# Designing a minibinder against a DUF6881 domain-containing protein

The target is a bacterial DUF6881 domain-containing protein.

Target sequence: MKYLKVKWIHSLDSEPVFIYSEIDENSLEIRKVEIYLDGRIGYASKSEVSGGSNLSIEPLPSMKEISNDSQFEPIEISCAEFEGIWSNRKL

Starting binder sequence: SSKKLYKKLSKRADELAEEAKKRVEKESGLPVNLSDYIYLRVLVSRHKIEMEGKSEEKILKVFEEFLKDLAKLYEKMKKVYLERAKQ

Predicted complex (target, then binder):
Amino acid sequence: MKYLKVKWIHSLDSEPVFIYSEIDENSLEIRKVEIYLDGRIGYASKSEVSGGSNLSIEPLPSMKEISNDSQFEPIEISCAEFEGIWSNRKL
Amino acid sequence: SSKKLYKKLSKRADELAEEAKKRVEKESGLPVNLSDYIYLRVLVSRHKIEMEGKSEEKILKVFEEFLKDLAKLYEKMKKVYLERAKQ
């Protein structure tokens, strides 16, 4: 498993500013949390979805490819950091 | 010039990607999630990178490939998002 945090640089209230993703060895998203500018949280797994979030249709691209668009700042994070975000998804 | 053509078609690729996103959202009634939008933007950037610094003939060929790849992605997103909208 790999864990990714992507900052999306924009000034819109209606779009997420962060995504936290758990990604398997085929780059398929297994769990995610989306955090909005106004503090709303969406999340998704195979068994549950909330806040308008859902798992990705396609494998996530590499961090290098994501960063080729200056709107996005990807960083690899630890399992512990992801689990912290995931466990708070229902606040 | 090839530089002018590159700038024009890069801008058009951005516009078409945004139109595809908006169309999926309108047709399904669901917002396109960030992971899927990231994938869409990466499709755009892959083709821009392939066009940059190339002859006009190559730029046009890559842009045609982009149109085909965008259409395929749009149809897949439309199918999935329409199905999700029923649930």

None of these binders has been made or tested; all structures and binding effects are predictions.

## Trial 1: L73G and R84N

Both changes fall in the binder's helix 3, where L73 grazes target E58, and R84 lies against target N54 and hydrogen-bonds to the backbone of L55. The pair is predicted to reduce affinity sharply, so the starting design remains the incumbent, the best so far.

G73 makes no lasting contact, and N84 only brushes N54. Asparagine is probably too short to reach the L55 backbone, while glycine tends to destabilize helices. Either could be responsible.

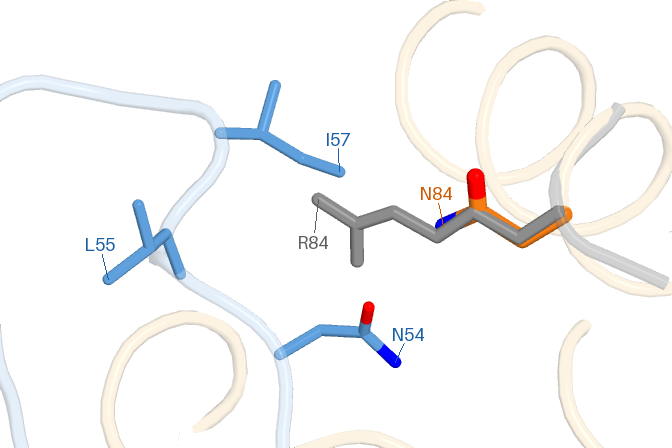
R84N beside target N54, L55 and I57, with the old side chain gray, the new one orange and target residues blue. Throughout, dashed lines are the polar contacts of just the one model drawn; a bond that most other predictions lack is treated as absent in the text.

## Trial 2: Y39R, M77F and R84Y

Binder Y39, in helix 2, rests on target E58 and P61. In helix 3, M77 touches target I57 and R84 holds N54 and L55. With these changes, the target is predicted to be engaged far less well than by the incumbent.

R39 adds a salt bridge to E58 and a hydrogen bond to the P59 backbone, and Y84 preserves arginine's contacts. However, F77 leaves I57, and binder D36 loses its packing and backbone hydrogen bond there. A looser hold on I57 may outweigh the new polar contacts.

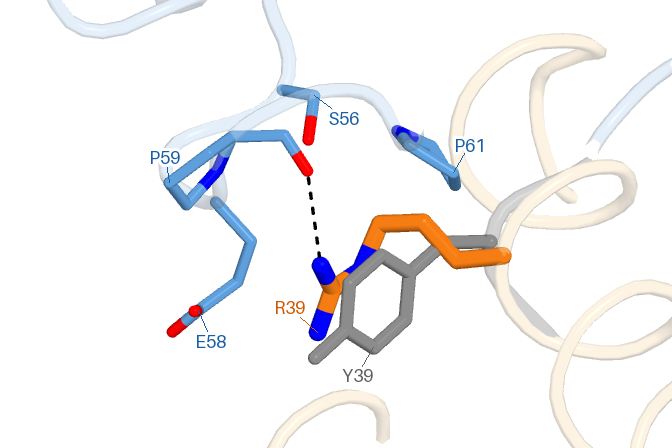
Y39R with target S56, E58, P59 and P61.

## Trial 3: N33E

Binder N33, in the loop before helix 2, hydrogen-bonds to the backbone of target N54. The binder bearing N33E is expected to stick less well than the incumbent.

E33 keeps that bond, packs against target S53 and N54, and forms a salt bridge with K32. It also brings a negative charge close to target E34. That repulsion, together with the cost of stripping water from a carboxylate, plausibly exceeds the gains.

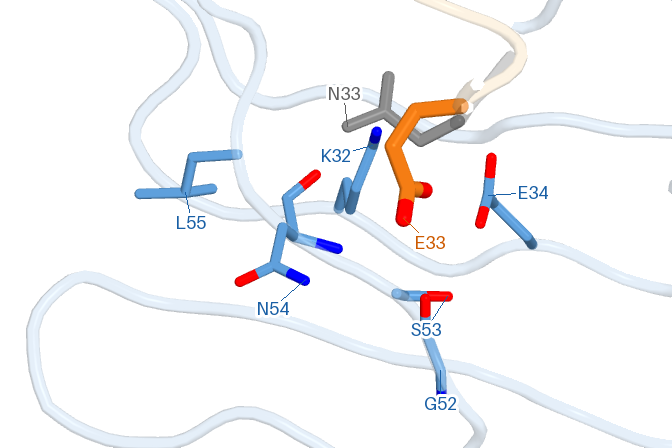
N33E among target K32, E34, S53 and N54.

## Trial 4: I38M, I49N and L73Q

In helix 2, binder I38 sits against the hydrophobic target residues V6, I66 and F72, and I49 meets N68. Binder L73 grazes target E58. The prediction classes this combination as affinity-reducing.

M38 keeps the same partners and Q73 gains a hydrogen bond to E58, but N49 hardly reaches N68 and binder Y39 slips off P61. The lost packing may matter, or flexible methionine may fit less snugly than branched isoleucine.

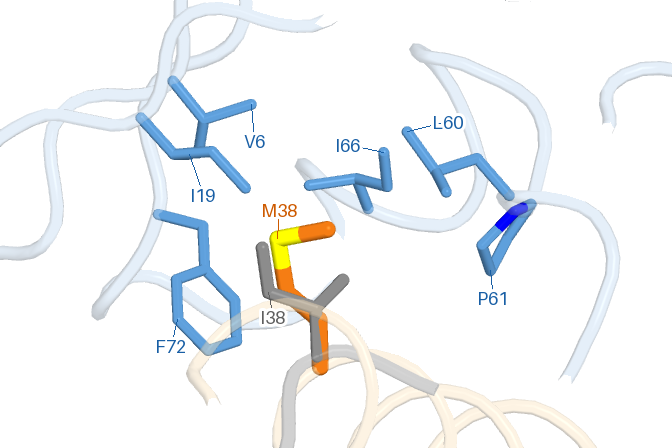
I38M with target V6, I66, F72 and their neighbors.

## Trial 5: I38K, R46D and L73I

These changes replace binder I38 on the hydrophobic patch, R46 in its helix 2 salt bridge with target E65, and L73 at the edge of target E58. With them in place, modelled engagement is far poorer than the incumbent's.

No reliable binding pose emerges, so new contacts cannot be read. Lysine would put a charge among nonpolar side chains, and aspartate would turn attraction to E65 into repulsion. Both are plausible causes.

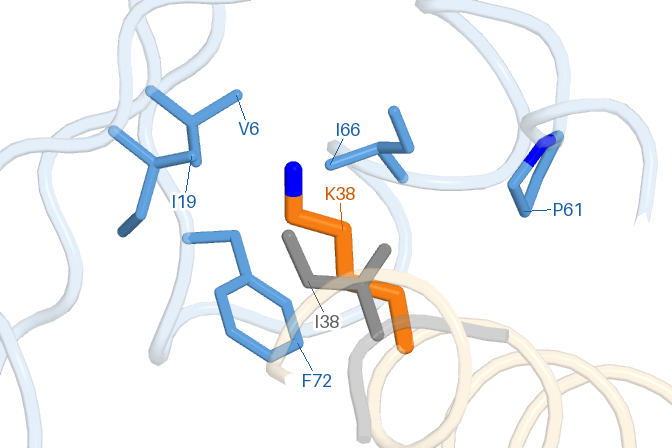
I38K near target V6, I66 and F72.

## Trial 6: I38W, V42P and R84H

Binder V42 lies a helical turn beyond I38 and touches target P61, E65 and I66, continuing the patch that I38 covers. R84 holds target N54 and L55. The binder bearing all three changes is predicted to stick far worse than the incumbent.

Its placement on the target is uncertain. Proline lacks the backbone NH that a helix needs and may distort helix 2, while tryptophan may overfill isoleucine's site. Histidine's share is unknown.

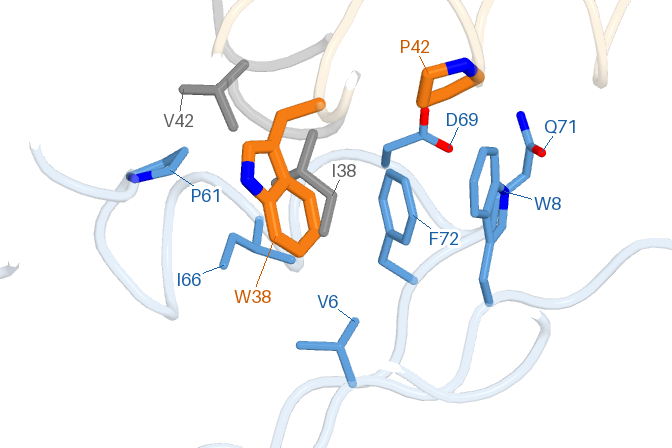
I38W and V42P with target V6, P61, I66 and F72.

## Trial 7: K21N

Binder K21, in helix 1, forms a salt bridge with target E15. K21N is predicted to be roughly affinity-neutral, and the incumbent stays.

N21 has no persistent contact with the target, so the bridge appears to be worth little. That is common for exposed ion pairs, whose partners are nearly as content in water.

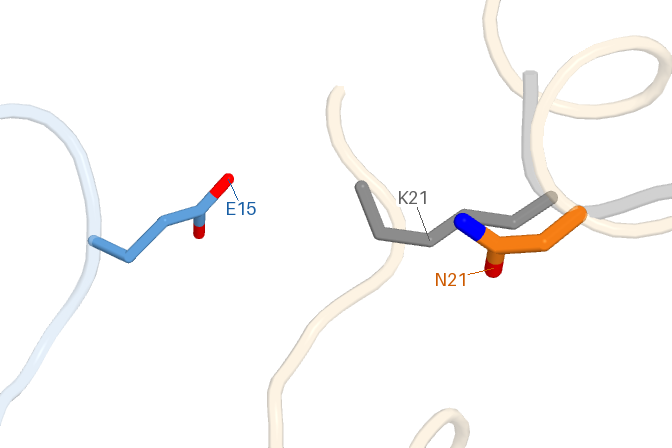
K21N opposite target E15.

## Trial 8: Y37I, Y39F and V80I

In helix 2, binder Y37 lies against target W8 and F72, and Y39 against E58 and P61. In helix 3, V80 touches target I57. With these changes, the target is expected to be held far more weakly than by the incumbent.

F39 spreads along target S56 through P61, and I80 still meets I57. But I37 reaches only W8, and binder Y81 loses I57. Giving up a broad ring against two target aromatics is a likely cost, though it is not tested alone.

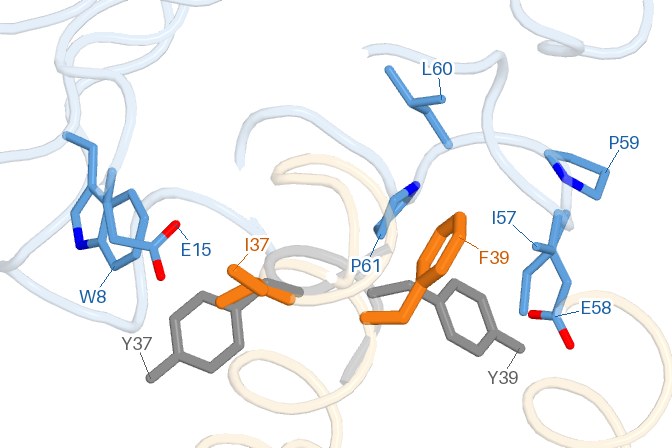
Y39F and Y37I with target W8, E58, P59 and P61.

## Trial 9: V42A and R84K

Binder V42 covers target P61, E65 and I66, while R84 packs against N54 and bonds to the L55 backbone. This variant is predicted to stick much less well than the incumbent.

A42 touches only P61, and K84 merely skims N54, L55 and I57. Binder L34 also loses its backbone hydrogen bond to target E34, and D36 its packing on I57. Lysine keeps the charge but lacks arginine's flat, hydrogen-bonding guanidinium group, which may be what this site uses. The trial cannot apportion the loss.

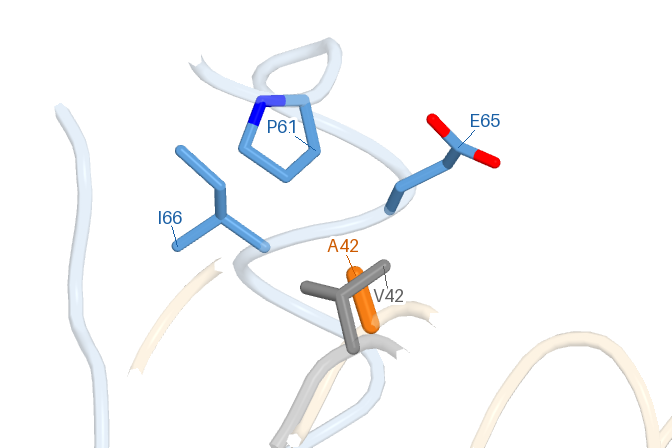
V42A facing target P61, E65 and I66.

## Trial 10: K21E, L34I and V42I

Binder L34, at the start of helix 2, packs against target W8, P16 and I19, and its backbone hydrogen-bonds to target E34. K21 pairs with target E15, and V42 covers P61, E65 and I66. The computed effect is a large reduction in affinity.

The model finds no convincing pose. E21 could repel E15, and the isoleucines could crowd the interface, one by branching next to the backbone and the other by adding bulk.

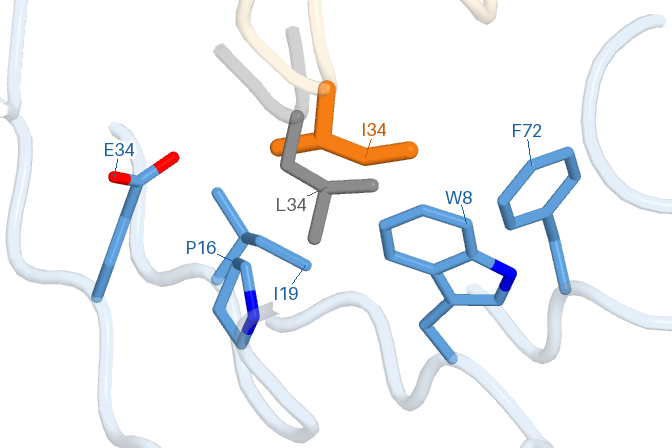
L34I with target W8, P16, I19 and E34.

## Trial 11: I38T, Y39L and R84H

Binder I38 occupies the target's V6, I66 and F72 patch, Y39 rests on E58 and P61, and R84 holds N54 and L55. With all three replaced, predicted engagement falls far below the incumbent's.

The complex has no dependable arrangement. Threonine keeps isoleucine's branching but is smaller and polar, a likely mismatch for the patch. Losing the tyrosine ring and the arginine may add to the damage.

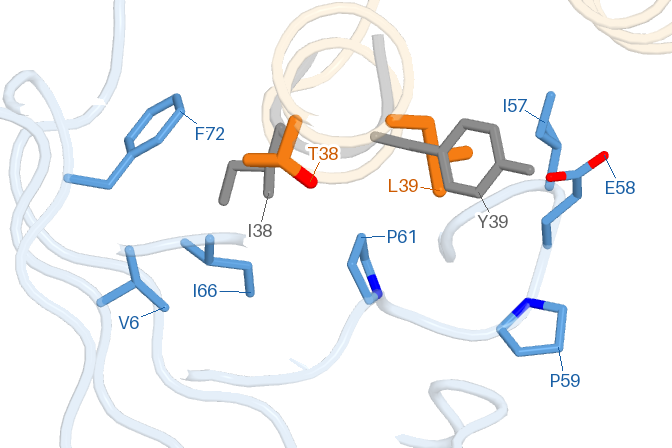
Y39L and I38T with target V6, E58, P61, I66 and F72.

## Trial 12: L34A

This change shortens binder L34, which meets target W8, P16 and I19 and makes a backbone hydrogen bond to E34. The binder bearing L34A is predicted to stick better, and it becomes the incumbent.

A34 still touches W8, P16 and I19. The hydrogen bond disappears, as does binder I38's contact with V6, so the contacts do not explain the gain. Perhaps leucine is a tight fit here, and alanine, which also favors helices, seats more easily.

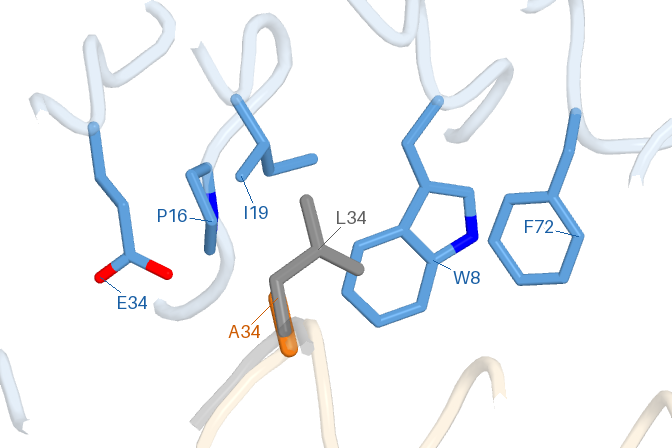
L34A beside target W8, P16 and I19.

## Trial 13: N33I and M77L

In the new incumbent, binder N33 only brushes target K32, N54, L55 and S56, while M77 touches I57. The pair is predicted to be strongly affinity-reducing.

I33 packs against N54, L77 loses steady contact, and binder Y39 gains a hydrogen bond to the P59 backbone. Isoleucine's side chain cannot hydrogen-bond to the polar target loop it faces, which may be the problem, although M77L could contribute.

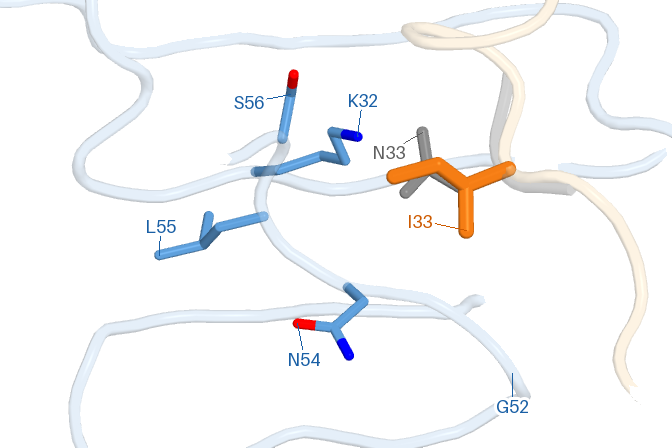
N33I near target K32, N54, L55 and S56.

## Trial 14: N33Q and V42A

Binder N33 makes only glancing contact around target N54, and V42 covers P61, E65 and I66. With these changes in place, the target is predicted to be engaged better, and both pass into the new incumbent.

Q33 hydrogen-bonds to the backbones of target G52 and N54 and packs against S53 and N54. Binder D36 gains a bond to the E58 backbone, I38 touches V6 and P61, and A42 retains only P61. Glutamine offers glutamate's reach without its charge, a plausible source of the gain, though the changes are not separated here.

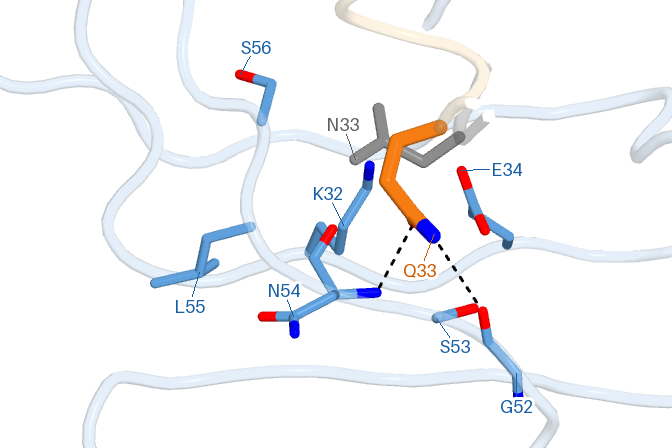
N33Q with target G52, S53 and N54.

## Trial 15: R46F, V62T and V80A

Binder R46 forms a salt bridge with target E65. In helix 3, V62 has no regular target contact and V80 touches I57. This variant is expected to stick better than the incumbent and replaces it, carrying all three changes forward.

Neither F46 nor T62 contacts the target steadily. A80 still meets I57, although binder M77 no longer does. Meanwhile binder Y39 regains P61 and A42 reaches E65. The helices may settle slightly differently, but the contacts offer no clear explanation, and no single change can take the credit.

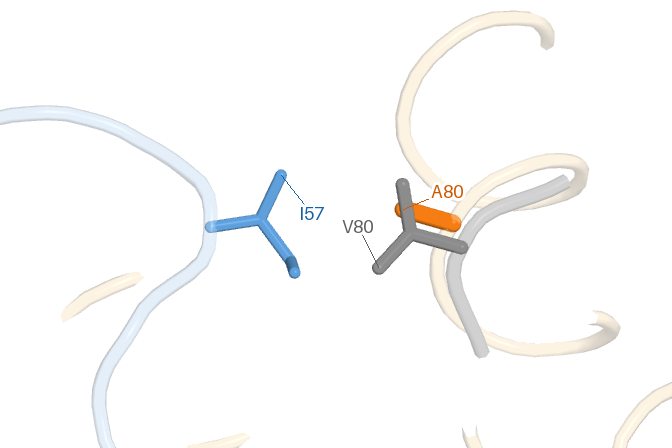
V80A next to target I57.

## Trial 16: D36Y and K76Y

Binder D36, in helix 2, packs against target S56 and I57 and hydrogen-bonds to the backbones of I57 and E58. K76, in helix 3, forms a salt bridge with E58. The prediction classes this pair as severely affinity-reducing.

No trustworthy pose results. A small carboxylate suits backbone NH groups, and a bulky tyrosine probably cannot fit the same way. Y76 also removes the positive partner of E58.

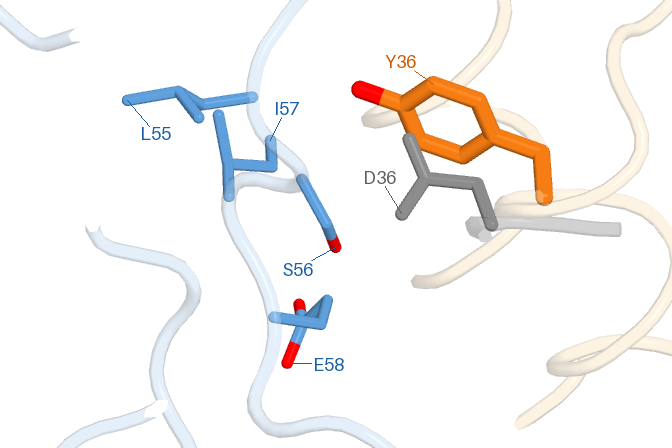
D36Y along target L55, S56, I57 and E58.

## Trial 17: A42V

Binder A42 touches target P61 and E65, and this change restores the original valine. Modelled engagement is about the same as the incumbent's, so alanine stays.

V42 recovers the contact with I66 without evident benefit. Either small side chain seems acceptable, which points toward N33Q for the gain in trial 14 and R84K for the loss in trial 9. Those backgrounds differ, so both remain inferences.

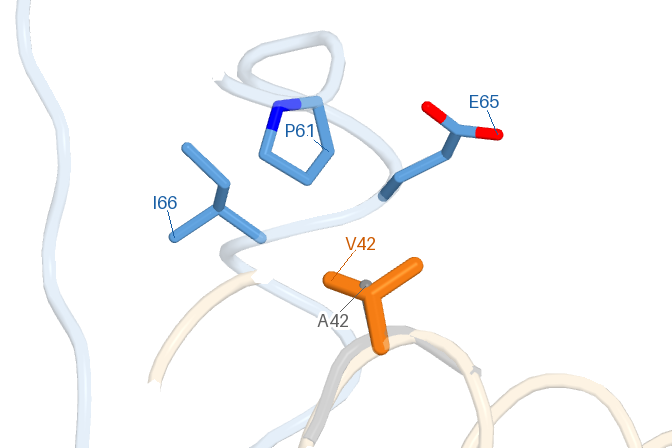
A42V with target P61, E65 and I66.

## Trial 18: A34L and I38Q

Binder A34 sits against target W8, P16 and I19, and I38 against V6, P61, I66 and F72. The binder bearing both changes is predicted to stick far worse than the incumbent.

It cannot be placed with confidence. Leucine undoes a favorable change, but earlier designs docked with it. The likelier main cause is glutamine, whose amide would have few hydrogen-bond partners in the hydrophobic patch.

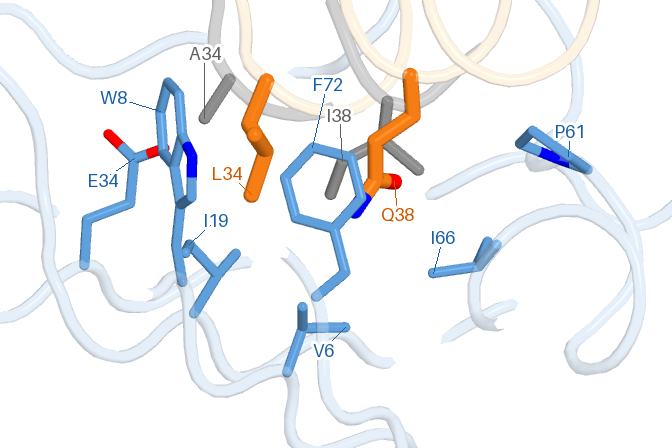
I38Q and A34L with target V6, W8, I19, I66 and F72.

## Trial 19: Q33R, A34K and Y81D

Binder Q33 bonds to the backbones of target G52 and N54, A34 meets W8, P16 and I19, and Y81, in helix 3, rests on I57. Together these changes are predicted to reduce affinity greatly.

The binding pose is unresolved. K34 and D81 would each put a charge against nonpolar surface, and R33 might be repelled by target K32. Any of these could contribute.

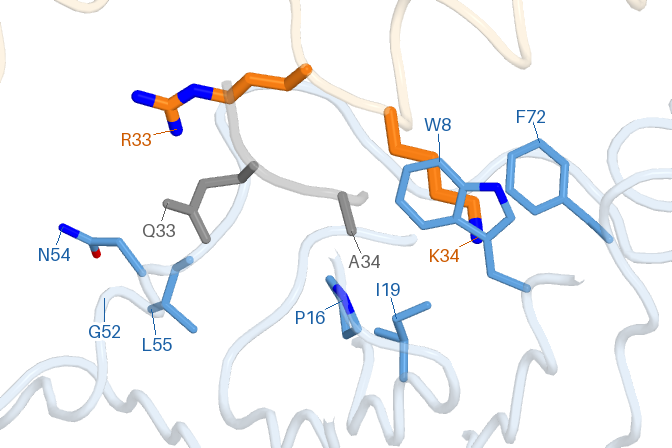
Q33R and A34K overlaid on the earlier design's pose, with target W8, P16, I19, G52 and N54.

## The final design

The best design is the incumbent from trial 15, carrying N33Q, L34A, V42A, R46F, V62T and V80A. It is predicted to bind far better than the starting design, and its interface is modelled with confidence.

Final binder sequence: SSKKLYKKLSKRADELAEEAKKRVEKESGLPVQASDYIYLRALVSFHKIEMEGKSEEKILKTFEEFLKDLAKLYEKMKKAYLERAKQ

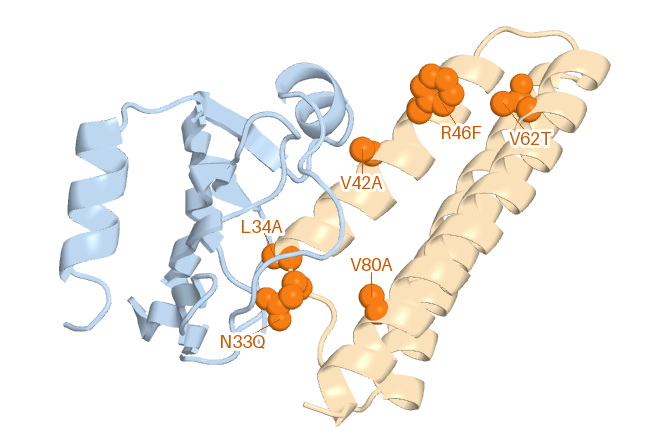
The final complex, with the target pale blue, the binder pale orange and side chains that differ from the start as orange spheres.

## What this target wants from a binder

The predictions favor a closely fitted hydrophobic face on binder helix 2. Position 34 does best with alanine against target W8, P16 and I19, and position 42 accepts alanine or valine beside P61. Between them, binder I38 covers target V6, P61, I66 and F72, flanked by Y37 on W8 and F72 and Y39 on E58, P59 and P61. Every variant replacing one of those three fares worse, although each also carries other changes.

Along the target loop from G52 to E58, the predictions favor side chains that hydrogen-bond to backbone: neutral glutamine at binder position 33, aspartate at 36 and arginine at 84. Binder A80 and Y81 cover target I57, and K76 pairs with E58. The case for keeping D36, K76, Y81 and R84 also rests on combined changes.

Salt bridges are a weaker guide. Those to target E15 and E65 appear dispensable, and the one from binder R41 to D69 is untested. The predictions argue against a negative charge at binder position 33, polar or bulky residues at 38, charge on the hydrophobic face, and proline or glycine within the contacting helices.